Designing a minibinder against the dihydroxyacetone kinase L subunit

The target is the L subunit of a bacterial dihydroxyacetone kinase. Its site is largely helical, with nonpolar side chains lying beside arginines and neighbouring loops.

Target sequence: MGRAGEHSRTPMGMLISMPELSTQLVSTWLKDYADVINENTNYLTDLDRQIGDADHGSNMSRGMAAVAALDPTTFPDAPALLKKAGMTLVSTVGGASGPLYGTFFLRLGTSLPAAGQLDAAALAAAMKAGLDGIVARGKASLGDKTLVDCLSSAVDAAQKAANEGKSFAEALAAASKGADEGRDATVDMIARRGRASYLGERSKGHLDPGAASMAMLIDSAARTLA

Starting binder, 81 residues: MKSEEEKNLIIAIKLYKKALKKYEENKNSDEKLKNVLKDDFQKYEMLVKEMWEDYSKKEGIEDNEEIYEKIIKKYFKKLKD

Backbone model:
């Protein structure tokens, strides 16, 4: 038997795909991201060694291992799981990344509805809420060479897709492409925040480790939630 | 017994206390280290305020500065033990 809603017969043909964001689907996303971080721990640490203190990979791996251990069946809805993931990261990830990544998930949890299906507009609004929280807490601006450069590009892409009437899946794919572009744009920036800023012009030419890990997060979402 | 909102507030206060202590222990360090540590405890202070908003909403407590300071001070003292 083929998959439900087989394409040759479109009984839902007048409906745009509107996935329901369950605790299990969020858990799948978080576990996939934990695997990506674990597989790339040395890469992220090497990026961080060049402009930081060489601990981004290990910090994120520790935090995401704790997040991946959360049992989705113990949460009433996806917002509750996301908020717990946020507080888990705050508690377990060292350095500046803990509060920033924690804030991202807390704001996703606060912004997403407890029930019902998600569309591209809800996705874009939730990502924007996450970005705004990180900006407020990190005091970063575009061009400062941080994860904000990645996430801001992803949010812009998701908002554009939503404004064009694209589906949830299409908005996530656009967000992932925007994240990759924003991440890559950090290479030519001179760091103005965090420990990397002490290098001045020597930070130029090195990809920001926080932008790299944020792009991995959004790519994981595009692969697992869509 | 404790709600998730209260547990989260307690966690945030603990992290804030730790970051503030680290800043105070290093106030005589070079300016770069001092500024990094200051940014750190300010991030956690903002997290305390955010968790307070969730907690006050959950408990039906009025969200104003005087009540915030009274309740946060109570937890701050309690967690020193």
């Amino acid at each position: 038997m083929g998959r439900a809603g087989e394409h040759s017969r479109t009984p839902m043909g007048m409906l745009i795909s509107m996935p329901e964001l369950s605790t299990q689907l969020v858990s799948t996303w978080l576990k996939d991201y934990a695997d990506v971080i674990n597989e790339n721990t040395n890469y992220l640490t090497d990026l961080d060694r060049q402009i930081g203190d060489a601990d981004h990979g290990s910090n994120m791996s520790r935090g995401m291992a704790a997040v991946a251990a959360l049992d989705p069946t113990t949460f009433p809805d996806a917002p509750a799981l996301l908020k717990k993931a946020g507080m888990t990261l705050v508690s377990t990830v060292g350095g500046a990344s803990g509060p920033l990544y924690g804030t991202f998930f807390l704001r996703l949890g606060t912004s997403l509805p407890a029930a019902g299906q998600l569309d591209a507009a809800a996705l874009a609004a939730a990502m924007k809420a996450g970005l705004d929280g990180i900006v407020a807490r990190g005091k970063a601006s575009l061009g400062d060479k941080t994860l904000v450069d990645c996430l801001s590009s992803a949010v812009d892409a998701a908002q554009k897709a939503a404004n064009e009437g694209k589906s949830f899946a299409e908005a996530l794919a656009a967000a992932s492409k925007g994240a990759d572009e924003g991440r890559d744009a950090t290479v030519d920036m001179i760091a103005r925040r965090g420990r990397a800023s002490y290098l001045g012009e020597r930070s130029k030419g090195h990809l920001d480790p926080g932008a790299a890990s944020m792009a991995m997060l959004i790519d994981s979402a595009a692969r697992t939630l869509a | 017994m404790k709600s998730e909102e209260e547990k989260n507030l307690i966690i945030a206060i603990k992290l804030y206390k730790k970051a503030l202590k680290k800043y105070e222990e290093n106030k005589n360090s070079d300016e770069k280290l001092k500024n990094v540590l200051k940014d750190d405890f300010q991030k956690y202070e903002m997290l305390v305020k955010e968790m307070w908003e969730d907690y006050s909403k959950k408990e039906g407590i009025e969200d104003n500065e005087e009540i915030y300071e009274k309740i946060i001070k109570k937890y701050f003292k309690k967690l020193k033990d």

Every structure and binding outcome here comes from computation rather than experiment. Each variant is compared with the template, the best design so far, and all mutations are in the binder.

Is p.Glu50Lys a gain or a loss for binding? A predicted loss. Glu50, on the binder's second helix, forms salt bridges with target Arg107 and Arg137, which would probably repel lysine. The binder adopts a different pose, with Lys50 pairing with target Asp46 near the like-charged target Arg49.

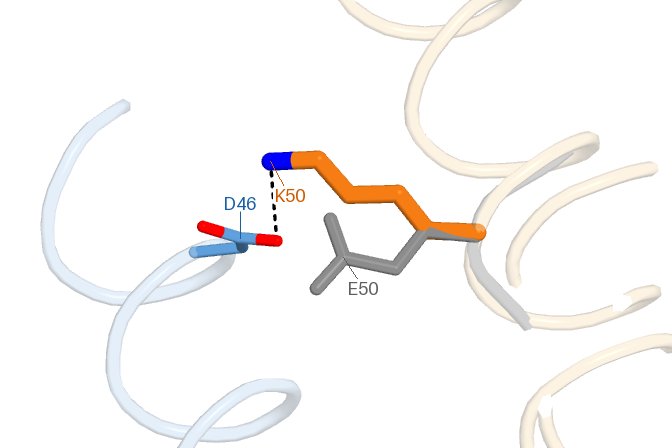
p.Glu50Lys near target Asp46, with the old binder laid onto the new pose, the old side chain gray, the new one orange and the target blue. Each close-up shows one of several predicted models, with close polar atoms joined by dashes; only those that persist from model to model count as bonds in the text.

Does a variant with p.Tyr44Trp and p.Glu50Leu bind more tightly or more loosely? It is predicted to bind about as well. Trp44 keeps tyrosine's contact with target Pro99 and adds Val90, while Leu50 gives up the salt bridges and rests against target Thr103 and Arg107. New packing may offset the lost charge pairs.

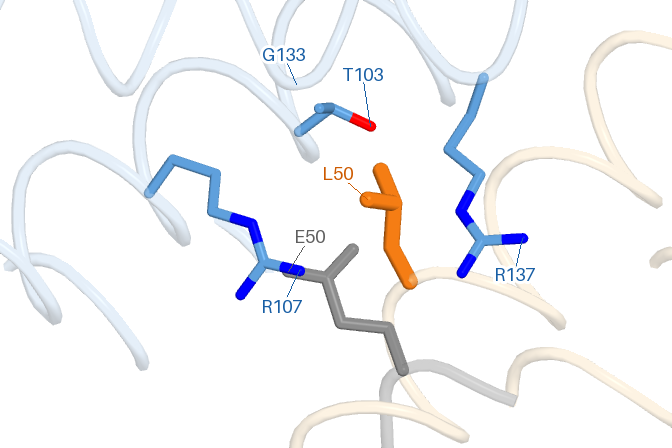
p.Glu50Leu with target Thr103, Arg107, Gly133 and Arg137.

Does p.Glu50Asp improve or spoil binding? Neither, in the model. The shorter acid still pairs with target Arg107 and Arg137, so glutamate's extra length appears dispensable.

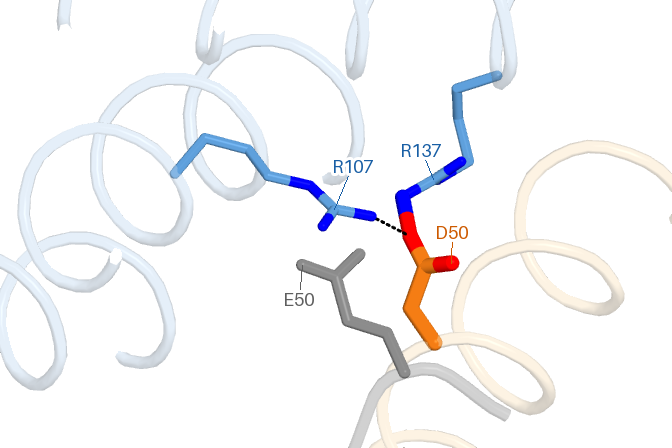
p.Glu50Asp with target Arg107 and Arg137.

Would p.Met51Ile count as affinity maturation? Yes, predicted affinity rises, and this becomes the template. Both side chains pack from the second helix against target Met87 and Leu106. The partners are unchanged, but the stiffer, branched isoleucine may fit this nonpolar patch better.

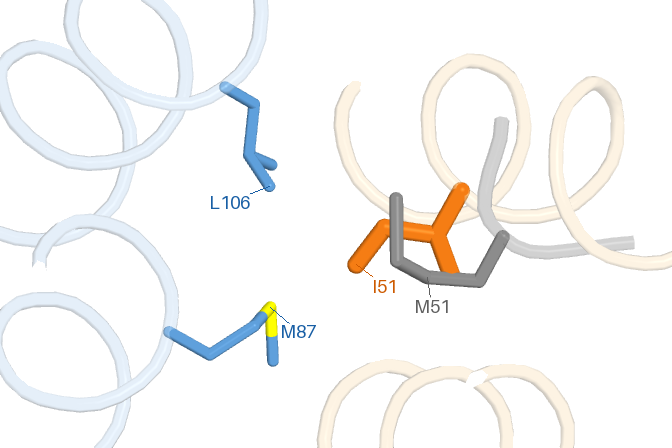
p.Met51Ile with target Met87 and Leu106.

Is p.Glu4Asp a gain or a loss? A wash, by prediction. Neither acid, near the start of the binder's first helix, makes steady contact with the target.

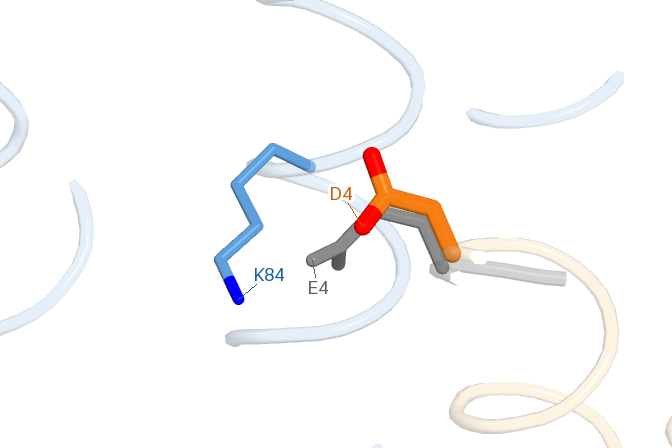
p.Glu4Asp with target Lys84.

Does p.Asp39Arg tighten or loosen binding? It loosens modelled binding. On the second helix, Asp39 grazes target Arg193 and Gly194, whereas arginine only brushes target Ser141. Binder Lys43 gains a salt bridge to target Asp144, but binder Lys32 and Val36 leave target Tyr198. A long cation may sit poorly beside this arginine-rich loop.

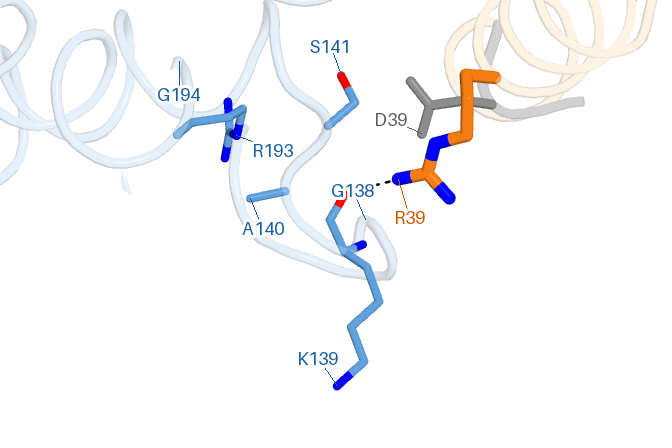
p.Asp39Arg with target Lys139, Ser141, Arg193 and Gly194.

Do p.Asn8Gln, p.Ile51Val and p.Glu53Gln together improve or spoil binding? They are predicted to do neither. Gln8, on the first helix, keeps asparagine's contact with target Met87. The smaller Val51 scarcely reaches target Met87 and Leu106, and neutral Gln53 loses a salt bridge to target Arg137. These contacts do not explain why the result holds level.

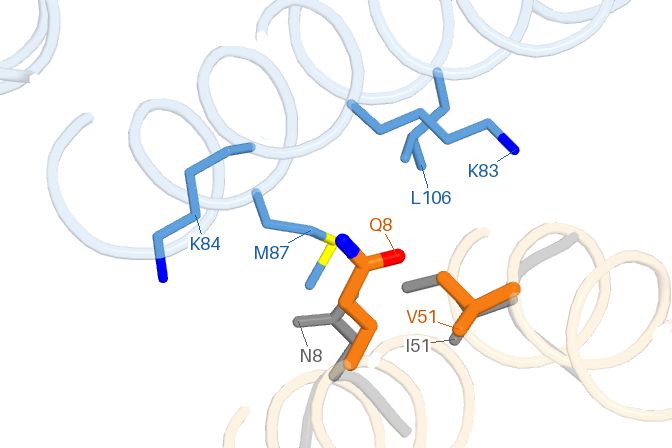
p.Asn8Gln and p.Ile51Val with target Lys83, Lys84, Met87 and Leu106.

Is p.Asn8Glu an affinity-maturing change? No, it erodes computed affinity. Glutamate touches target Met87 just as asparagine does, so the contacts offer little explanation, though a charge may be costly against that nonpolar side chain.

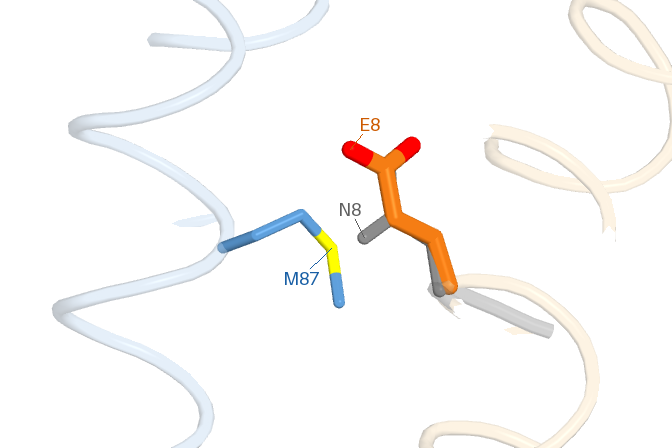
p.Asn8Glu with target Met87.

Are p.Val36Ser and p.Gln42Glu together a gain or a loss? A predicted gain, and both enter the template. On the second helix, Ser36 keeps valine's contact with target Arg195 but releases Tyr198. Glu42 packs against target Lys139, which glutamine only skims, and binder Lys43 gains a hydrogen bond to that lysine's backbone. An acid plausibly suits this basic loop, although neither mutation is tested alone.

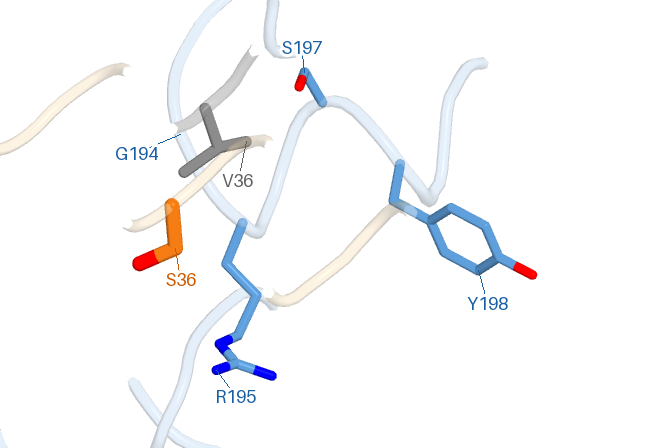
p.Val36Ser with target Gly194, Arg195, Ser197 and Tyr198.

Does the p.Asp54Leu variant bind more tightly or more loosely? More tightly, in the model, so it is carried forward. Late in the second helix, aspartate hardly meets target Thr110, while leucine packs against it. The benefit probably comes from extending nonpolar contact at the site's edge.

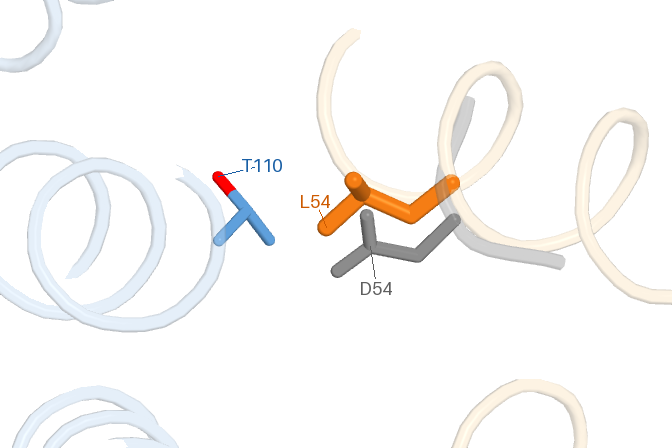
p.Asp54Leu with target Thr110.

Does p.Met46Ile improve or spoil binding? It spoils predicted binding badly. Met46, midway along the second helix, lies against target Pro99, Ile134 and Arg137. Isoleucine touches target Arg137 and Lys139 instead, and binder Lys32 and Asp39 lose contact with target Arg195 and Gly194, respectively. In this template, methionine's flexible reach may help seat the helix.

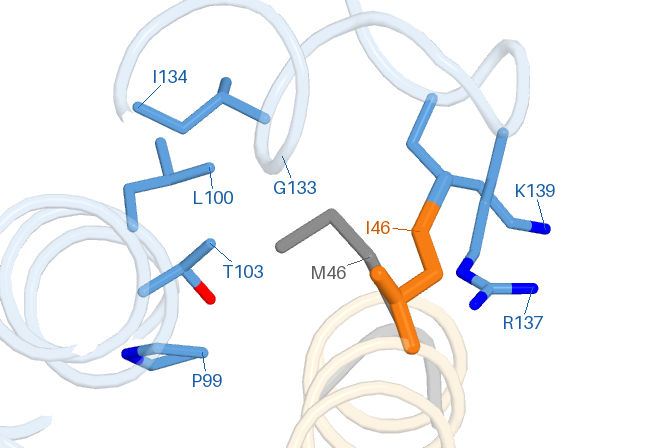
p.Met46Ile with target Pro99, Ile134, Arg137 and Lys139.

Would p.Glu45Asp, p.Lys49Tyr and p.Glu50Ile together mature affinity? Yes, computed affinity improves, and all three join the template. Asp45 grazes target Arg137 and Lys139, where glutamate has no steady contact. Tyr49 packs on target Arg137 as lysine does, but without the like charge. Ile50 keeps the packing on target Thr103 and Gly133 while giving up its salt bridges.

Elsewhere, binder Asn35 gains a hydrogen bond to target Ser197 and binder Glu42 pairs with target Arg193, while binder Glu53 loses its bridge to target Arg137. No single mutation can be credited.

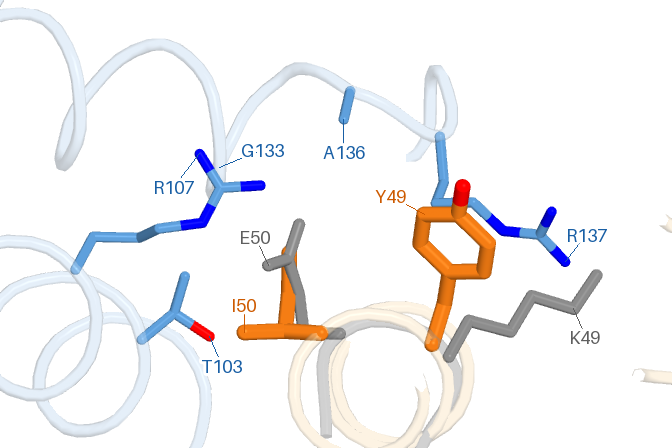
p.Glu50Ile and p.Lys49Tyr with target Thr103, Arg107, Gly133 and Arg137.

Is the combination of p.Asn8Ile, p.Asp45Trp and p.Tyr68Asp a gain or a loss? A large predicted loss. Ile8 still meets target Met87, but Trp45 and, on the third helix, Asp68 lose their predecessors' light contacts around target Arg137. The pose shifts, pulling binder Ile11, Leu15 and Glu31 off target Met87, Val90 and Tyr198, respectively. That lost packing may explain the drop, though which mutation causes it is unclear.

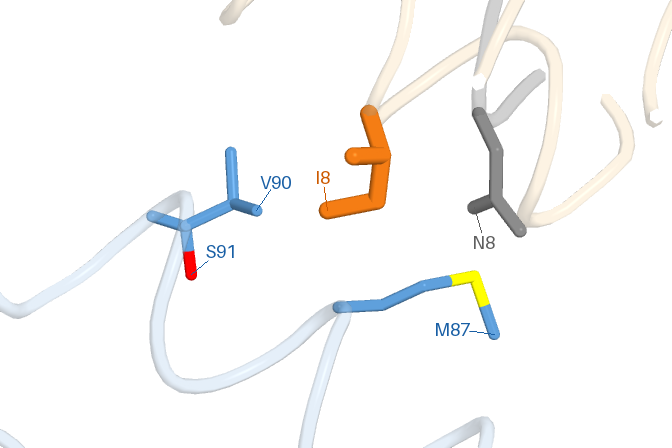
p.Asn8Ile with target Met87, Val90 and Ser91.

Do p.Lys32Glu and p.Met46Ile together tighten or loosen binding? Neither; modelled binding stays about level. Glu32, early in the second helix, keeps lysine's packing on target Arg195 and Tyr198 and adds a salt bridge to Arg195. Ile46 leaves target Pro99 and Leu100 but holds Ile134 and meets Thr103, Arg137 and Lys139. Its earlier penalty therefore seems to depend on the surrounding residues.

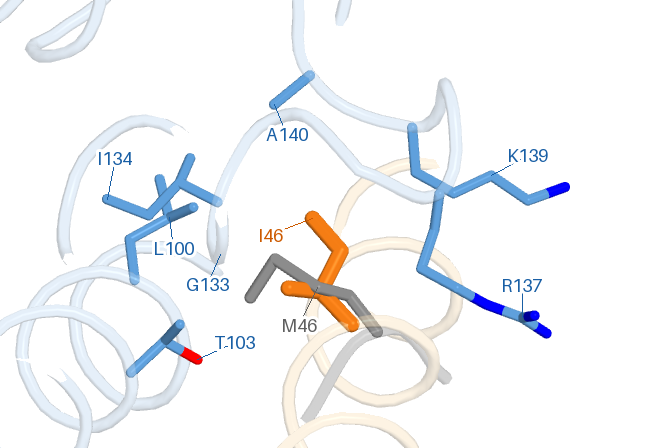
p.Met46Ile with target Leu100, Thr103, Ile134, Arg137 and Lys139.

Does p.Lys32Glu alone improve or spoil binding? It does neither, by prediction. The salt bridge to target Arg195 forms again and the packing on target Tyr198 persists. Perhaps competition from water leaves the charge pair worth little.

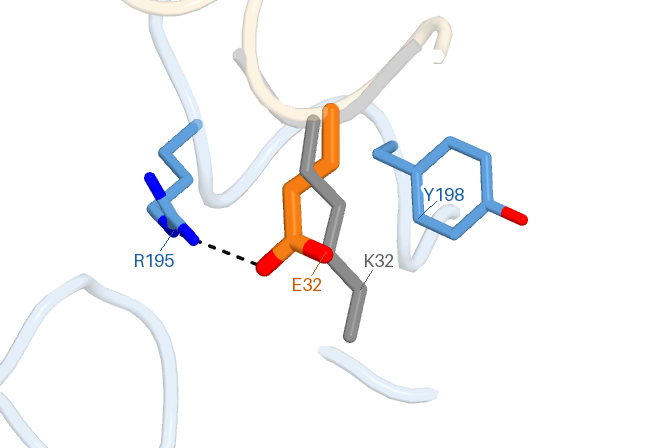
p.Lys32Glu with target Arg195 and Tyr198.

Would p.Ser36Leu with p.Ile50Asp mature affinity? No, predicted affinity falls sharply. The bulkier Leu36 touches target Gly194 as well as Arg195, and Asp50 trades packing on target Thr103 and Gly133 for a salt bridge to Arg107. Binder Asn35, Glu42 and Lys43 lose contacts with target Ser197, Arg193 and Lys139, respectively. Aspartate is tolerated at position 50 in the starting design, so the cause may be Leu36, the changed template or both.

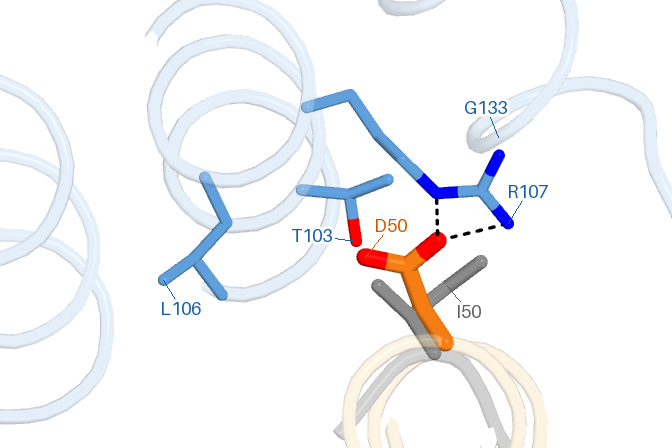
p.Ile50Asp with target Thr103, Leu106, Arg107 and Gly133.

The best design carries p.Val36Ser, p.Gln42Glu, p.Glu45Asp, p.Lys49Tyr, p.Glu50Ile, p.Met51Ile and p.Asp54Leu. It is predicted to bind far better than the start, with a confidently modelled interface.

Final sequence: MKSEEEKNLIIAIKLYKKALKKYEENKNSDEKLKNSLKDDFEKYDMLVYIIWELYSKKEGIEDNEEIYEKIIKKYFKKLKD

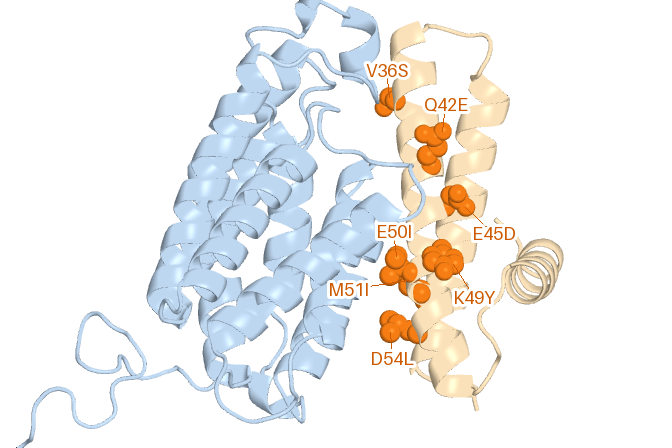
The whole final complex, with the target pale blue, the binder pale orange and side chains that differ from the start as orange spheres.

The predictions favor a second helix with a nonpolar face. Binder Ile51 on target Met87 and Leu106, and binder Leu54 on target Thr110, have the clearest support, since each helps alone. Binder Tyr44, Met46 and Leu47 cover target Pro99, with methionine the safer choice at 46. On the first helix, Asn8, Ile11 and Leu15 cover target Met87 and Val90.

Toward the target's basic loops, the favored binder has a small Ser36, acidic Asp39 and Glu42, and hydrogen bonds from Asn35 and Lys43. Binder Tyr49 lies against target Arg137 and binder Ile50 against target Thr103, though these and the mutations at 36 and 42 are supported only in combination.

The predictions argue against arginine at binder position 39, lysine at 50 and glutamate at 8, and suggest caution with bulky residues at 36 and 45. An added salt bridge is not enough in itself: the favored design keeps its nonpolar packing and its loop contacts together.